Q: The target is a heme-binding protein from Enterococcus casseliflavus, possibly a single domain of it. Its sequence is: MRLVIAIDQYVKRNYPKPVGIKVVHQGLPIIRFLMAGRKESPWLERKERTVLESGHSSLYVYAQKDRDIQFAKWAQDERYAICGGGFPIIEDRKVTGAICVSGLAHLEDHKVITEVLKQMI

The starting design, a 65-residue minibinder, is: MNDHPDKFFFKYDPEKVLKFIKKNGDKVDYLLSLFFLYSLNENDEKLKKKIKKVKKEFQKELEKQ

Here is the predicted structure of the unmutated complex.
Amino acid sequence: MRLVIAIDQYVKRNYPKPVGIKVVHQGLPIIRFLMAGRKESPWLERKERTVLESGHSSLYVYAQKDRDIQFAKWAQDERYAICGGGFPIIEDRKVTGAICVSGLAHLEDHKVITEVLKQMI
Amino acid sequence: MNDHPDKFFFKYDPEKVLKFIKKNGDKVDYLLSLFFLYSLNENDEKLKKKIKKVKKEFQKELEKQ
């Protein structure tokens, strides 16, 4: 998939560490890809859950946790990831999937997704 | 040499990023989600026109800030 290849190339160019990538669309895992050297971890699924249940990016949830009691509660819940790196796919004003990246600092995980998406058009 | 806006990624101010996301996160995420959807079918001229419109509107809003 062109998105996953673009993220792989972007991370190799800009960071000394590999990431994991997961894309879920319409309830189906489209791809779960670990760059060479990336260890398995639950963070991709935690970010996915956070995006799908909040309707926002996981960085948005992080930024709003001081104003939203549910987001603050999720910070204490290992099923969620209150940190950057989860990004919503939005169709007809509904979140229908998520693009997730994990392996860098959480702001950089988020930036990897947004910067790659900006370049795809 | 790269036209990439991320050449100085490591110098990003975390507080400015979070402030931007608080203010603009929904709108920028919507726009970038359209980029993803377009990547799935690059022949979708209706979606391409929508992206140009939404991008222009978002850029104008950012200039007011």

Where do they meet?

A: The binder's second helix lies across the target's strand residues Phe87, Ile89 and Ile90 and helical residues such as Leu59, Leu117 and Ile121. Charged target residues, including Arg2, Arg67 and Lys118, border these hydrophobic surfaces. All structures and mutation effects here are computed, not measured.

Q: Does the variant with p.Asp6Phe and p.Lys22Thr bind better or worse than the starting design?

A: Better; predicted binding improves. In the binder's first helix, Asp6 has no steady contact, whereas Phe6 rests on the target's Asn14 and Tyr15. In the second helix, Lys22 touches the target's Ala63 but sits near the like-charged Arg67; Thr22 sheds that charge and hydrogen-bonds to Gln64. Either mutation could be responsible, and both enter the parent sequence, the best design so far.

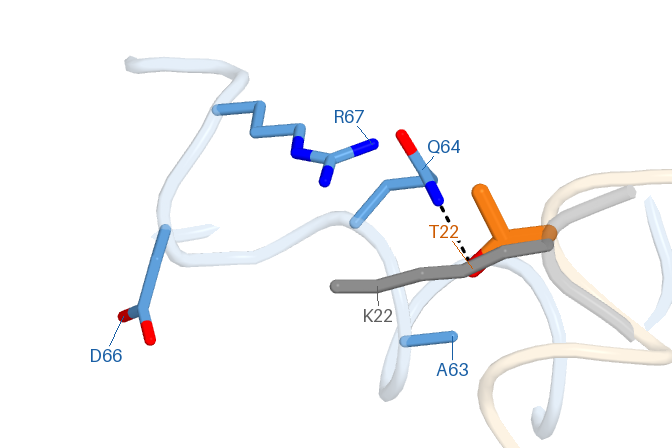
The p.Lys22Thr site near Ala63, Gln64 and Arg67, with the old side chain gray, the new one orange and target residues blue. Dashes in these pictures mark polar contacts in a single prediction; some don't hold up in repeat predictions, and the text doesn't count them.

Q: Judge p.Phe35Met: does binding drop?

A: Yes, predicted binding drops sharply. The binder's Phe35, in the second helix, lies against the target's Lys118 and Ile121, and with methionine no reliable binding arrangement emerges. The ring may supply packing that this parent sequence needs, and it stays.

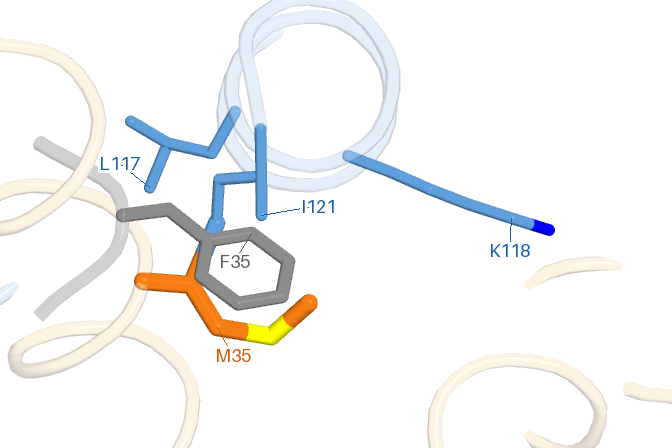
The p.Phe35Met site beside the target's Leu117, Lys118 and Ile121.

Q: Do p.Phe9Tyr and p.Ile51Val reduce affinity?

A: Yes, they greatly reduce predicted affinity. The binder's Phe9 grazes the target's Glu108 and Lys111, while Tyr9 grazes His110 and Thr114. In the third helix, the shorter Val51 loses isoleucine's faint contact with the target's Ile121, though the binder's Ser39 gains a backbone hydrogen bond to Arg2. These small shifts hardly explain the loss, and neither mutation is kept.

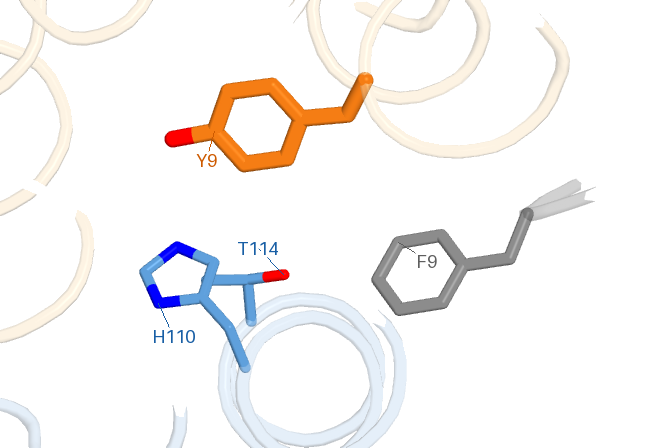
The p.Phe9Tyr site near the target's His110 and Thr114, with the old binder overlaid on the new pose.

Q: Is the variant with p.Ser33Ile and p.Glu42Met an improvement?

A: No, it is a large predicted step backward, with no dependable placement on the target. The binder's Ser33 nestles against the target's Ile89 and Ile90, and its loop residue Glu42 forms a salt bridge with Arg2. Isoleucine may crowd the strand and methionine cannot pair charges, but their effects are inseparable here.

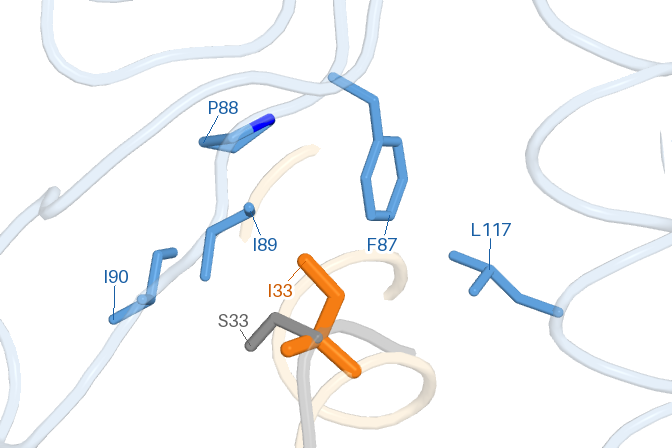
The p.Ser33Ile site beside the target's Pro88, Ile89 and Ile90.

Q: Does p.Phe10Ser bind better or worse than the parent sequence?

A: Far worse in the prediction, which finds no convincing complex. The binder's Phe10 only brushes the target's Glu108, so lost contact explains little. The ring might instead support the binder's own fold.

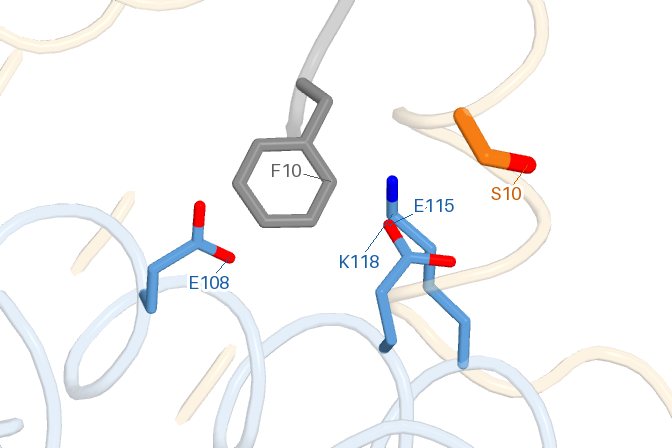
The p.Phe10Ser variant overlaid on the earlier pose, near the target's Glu108, Glu115 and Lys118.

Q: With p.Leu32Val, does binding drop?

A: No, predicted binding climbs. Leu32, in the binder's second helix, touches the target's Phe87, Thr114, Leu117 and Lys118; valine keeps only Phe87 and Leu117. The smaller side chain may let the helix settle differently: the binder's Asp29 moves from Phe87 to Pro88, Ser33 hydrogen-bonds to the Pro88 backbone, and Phe36 reaches Val23. Although the binder's Tyr30 and Leu37 lose contact with Ile90 and Ile89 respectively, Val32 is carried forward.

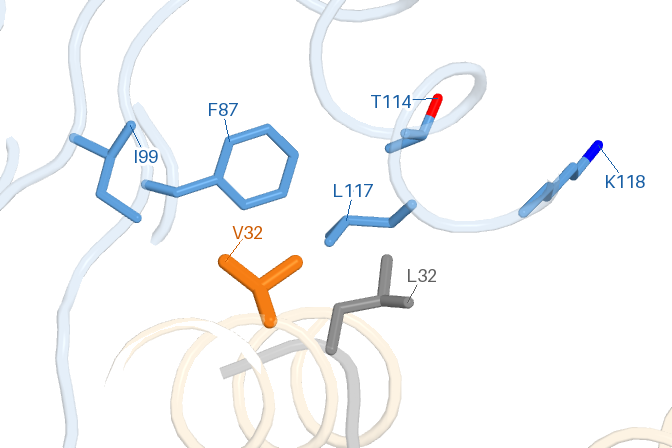
The p.Leu32Val site among the target's Phe87, Thr114, Leu117 and Lys118.

Q: On this parent sequence, does p.Phe35Met reduce affinity?

A: No, it raises predicted affinity and is kept. Methionine touches the target's Leu117 and Ile121, just as phenylalanine now does, and the binder's Phe6 gains contact with Lys118. Only Val32 distinguishes this variant from the earlier Met35 one. Positions 32 and 35 are about a helical turn apart, so flexible methionine may fit only once its neighbor shrinks.

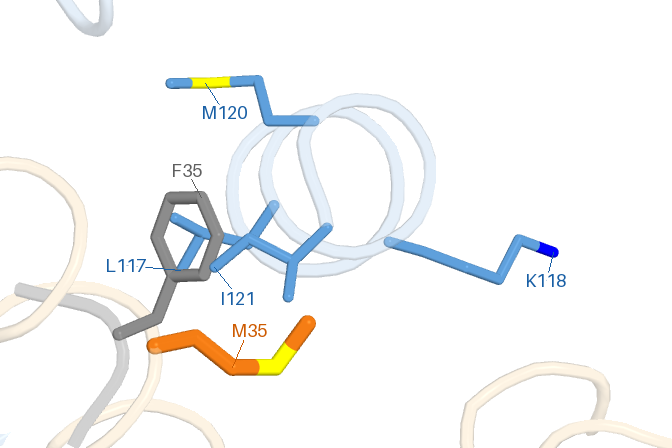
The p.Phe35Met site with the target's Leu117, Lys118, Met120 and Ile121.

Q: Is p.Val32Phe an improvement?

A: No, it is a major step backward for predicted binding. The ring adds the target's Thr114 and Lys118 to valine's contacts. The binder's Met35 gains Lys118 and Phe36 gains Leu117, while Phe6 loses Lys118. More contact need not mean a better fit; bulk here may prop the helix in a poorer position.

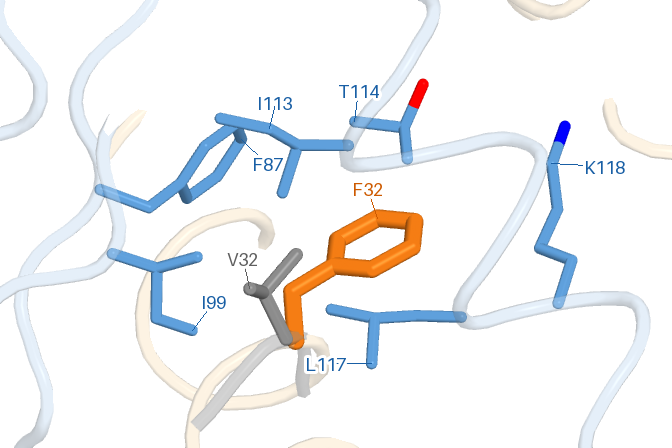
The p.Val32Phe site among the target's Phe87, Thr114, Leu117 and Lys118.

Q: Does p.Ser33Asp bind better or worse?

A: Much worse by prediction, with no trustworthy pose. The binder's Ser33 fits against the target's Ile89 and Ile90 and hydrogen-bonds to the Ile90 backbone. Aspartate would probably bury a charge there, and its carboxylate cannot donate a hydrogen bond as serine's hydroxyl can.

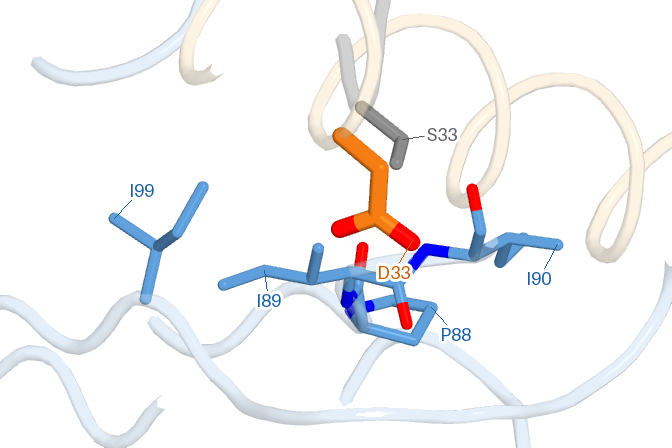
The p.Ser33Asp variant overlaid on the earlier pose, beside the target's Pro88, Ile89 and Ile90.

Q: Judge p.Tyr12Phe: does binding drop?

A: Yes, predicted binding drops. Neither residue at this binder loop position keeps a steady hold on the target, so contacts do not explain why removing the hydroxyl matters. Tyr12 stays.

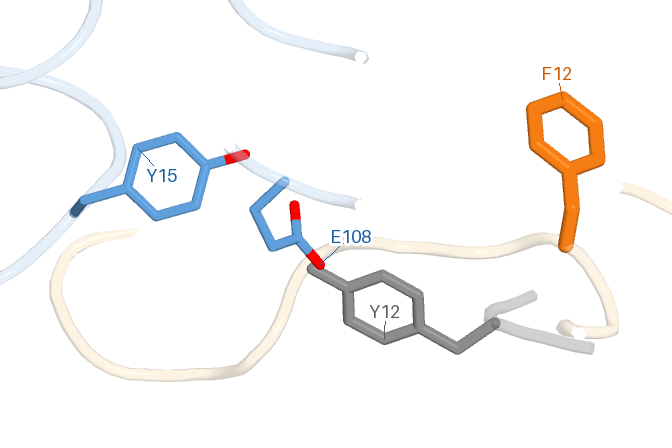
The p.Tyr12Phe site with the target's Tyr15 and Glu108.

Q: Do p.Asp29Gln and p.Leu37Ile reduce affinity?

A: Yes, expected affinity falls steeply, and the binder's placement becomes uncertain. Its Asp29 hydrogen-bonds to the target's Ser57 backbone and rests on Pro88, while its Leu37 touches Glu91. Longer glutamine might misplace that bond, and beta-branched isoleucine suits a helix less than leucine does. Either could contribute.

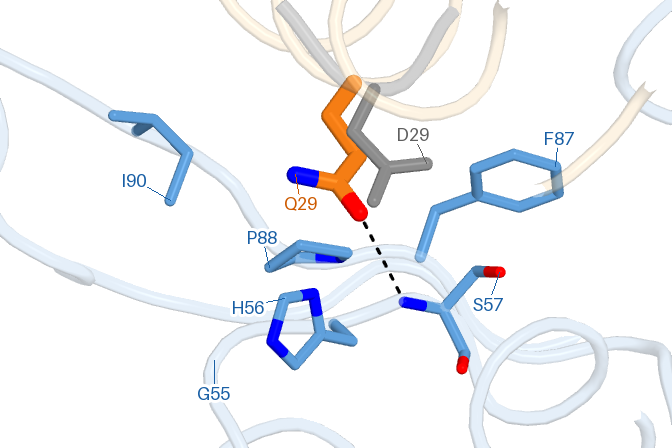
The p.Asp29Gln site near the target's His56, Ser57 and Pro88.

Q: Is p.Val32Ile an improvement over the parent sequence?

A: No, it is a large predicted setback that leaves no credible complex. The binder's Val32 sits against the target's Phe87 and Leu117, and isoleucine adds just one carbon. Since leucine and phenylalanine also fare worse than valine, space appears tight.

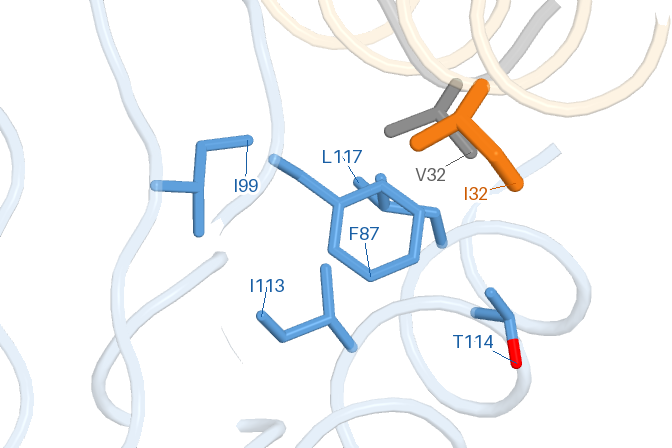
The p.Val32Ile site among the target's Phe87, Ile99 and Leu117.

Q: Does p.Asp29Leu bind better or worse?

A: Far worse, the prediction suggests, and no pose is well defined. Leucine could cover the target's Pro88, but its side chain cannot hydrogen-bond to the Ser57 backbone. Together with the glutamine variant, this suggests that the binder needs aspartate's short, polar reach.

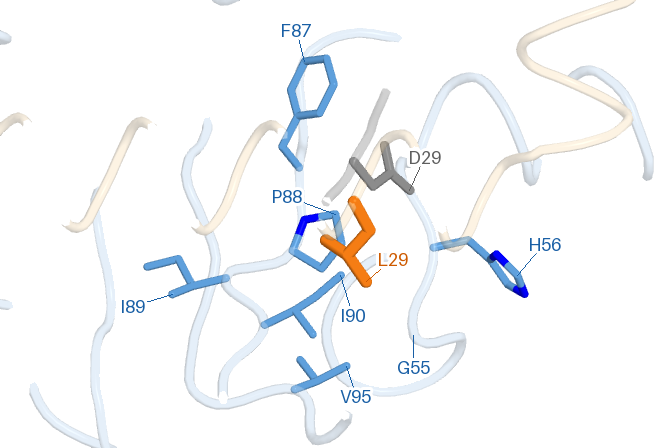
The p.Asp29Leu variant overlaid on the earlier pose, near the target's His56, Phe87 and Pro88.

Q: With p.Phe9Val and p.Ile21Leu, does binding drop?

A: Yes, predicted binding drops heavily. Val9 loses phenylalanine's light touch on the target's His110 and Thr114, while Leu21 keeps isoleucine's partners, Leu59 and Tyr60. The binder shifts: its Tyr12 meets Leu107, but its His4 and Phe6 leave Lys118, and Phe6 also leaves Thr114. Loosening around the first helix may be the cost, though neither mutation can be singled out.

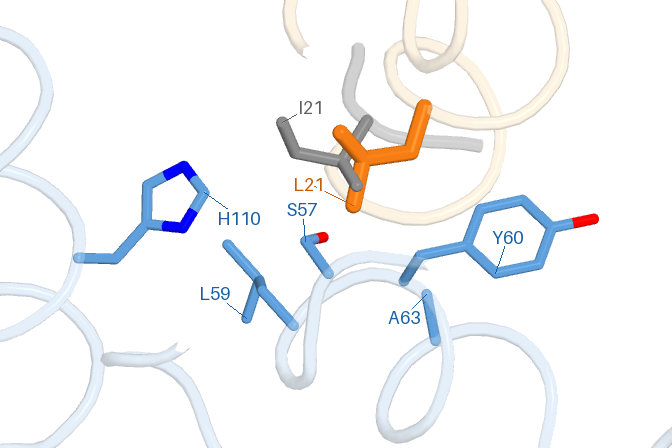
The p.Ile21Leu site beside the target's Leu59, Tyr60 and Ala63.

Q: Do p.Ser33Ile and p.Met35Glu reduce affinity?

A: Yes, they cut predicted affinity severely, leaving no reliable pose. Isoleucine removes the hydroxyl of the binder's Ser33, which hydrogen-bonds to the target's Ile90 backbone. Glutamate puts a charge where Met35 meets the hydrophobic Leu117 and Ile121. Both are plausible causes.

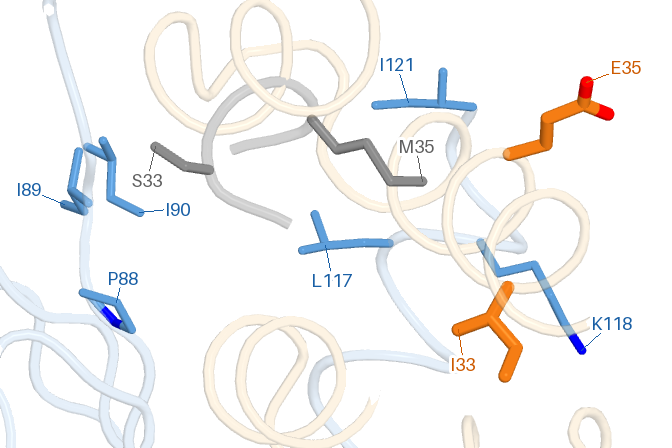
The variant with p.Ser33Ile and p.Met35Glu overlaid on the earlier pose, near the target's Ile89, Ile90, Leu117 and Ile121.

Q: Is the variant with p.Lys7Glu and p.Glu45Lys an improvement?

A: Yes, a predicted improvement, and both are kept. In the binder's first helix, Lys7 just grazes the like-charged target Lys118, whereas Glu7 lies against it and forms a salt bridge. Position 45, in the third helix, has no steady target contact either way. The salt bridge is the likelier explanation, but no variant isolates it.

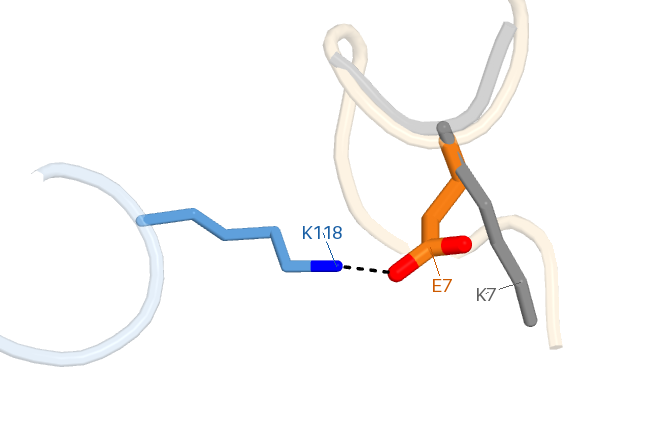
The p.Lys7Glu site beside the target's Lys118.

Q: Which design is best overall?

A: That last variant, which has a confidently modelled interface and is predicted to bind far better than the start. It carries p.Asp6Phe, p.Lys7Glu, p.Lys22Thr, p.Leu32Val, p.Phe35Met and p.Glu45Lys.

Its sequence is: MNDHPFEFFFKYDPEKVLKFITKNGDKVDYLVSLMFLYSLNENDKKLKKKIKKVKKEFQKELEKQ

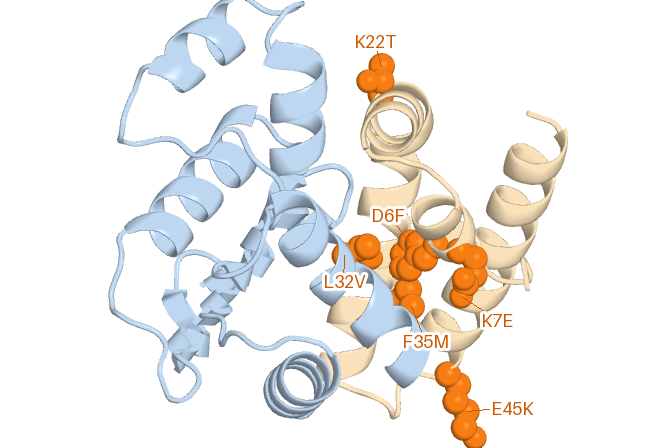
The final complex, with the target pale blue, the binder pale orange and side chains that differ from the start as orange spheres.

Q: What does this target want from a binder?

A: The predictions favor a closely fitted hydrophobic face on the binder's second helix: small Val32 against the target's Phe87 and Leu117, flexible Met35 against Leu117 and Ile121 provided Val32 is present, and aromatic Phe36 against Ile89 and Ile99. The binder's Leu18 and Ile21 cover Leu59. Short polar side chains complete the fit, with the binder's Asp29 and Ser33 bonding to target backbone and Thr22 to Gln64.

Around that core, the favored design sets the binder's Glu7 and Glu42 opposite the target's Lys118 and Arg2, places Phe6 on Thr114 and Lys118, and retains the aromatics at 9, 10 and 12. The predictions argue against extra bulk at binder position 32, charge or bulk at 33 and replacing Asp29, and more tentatively against positive charge facing the target's Arg67 or Lys118.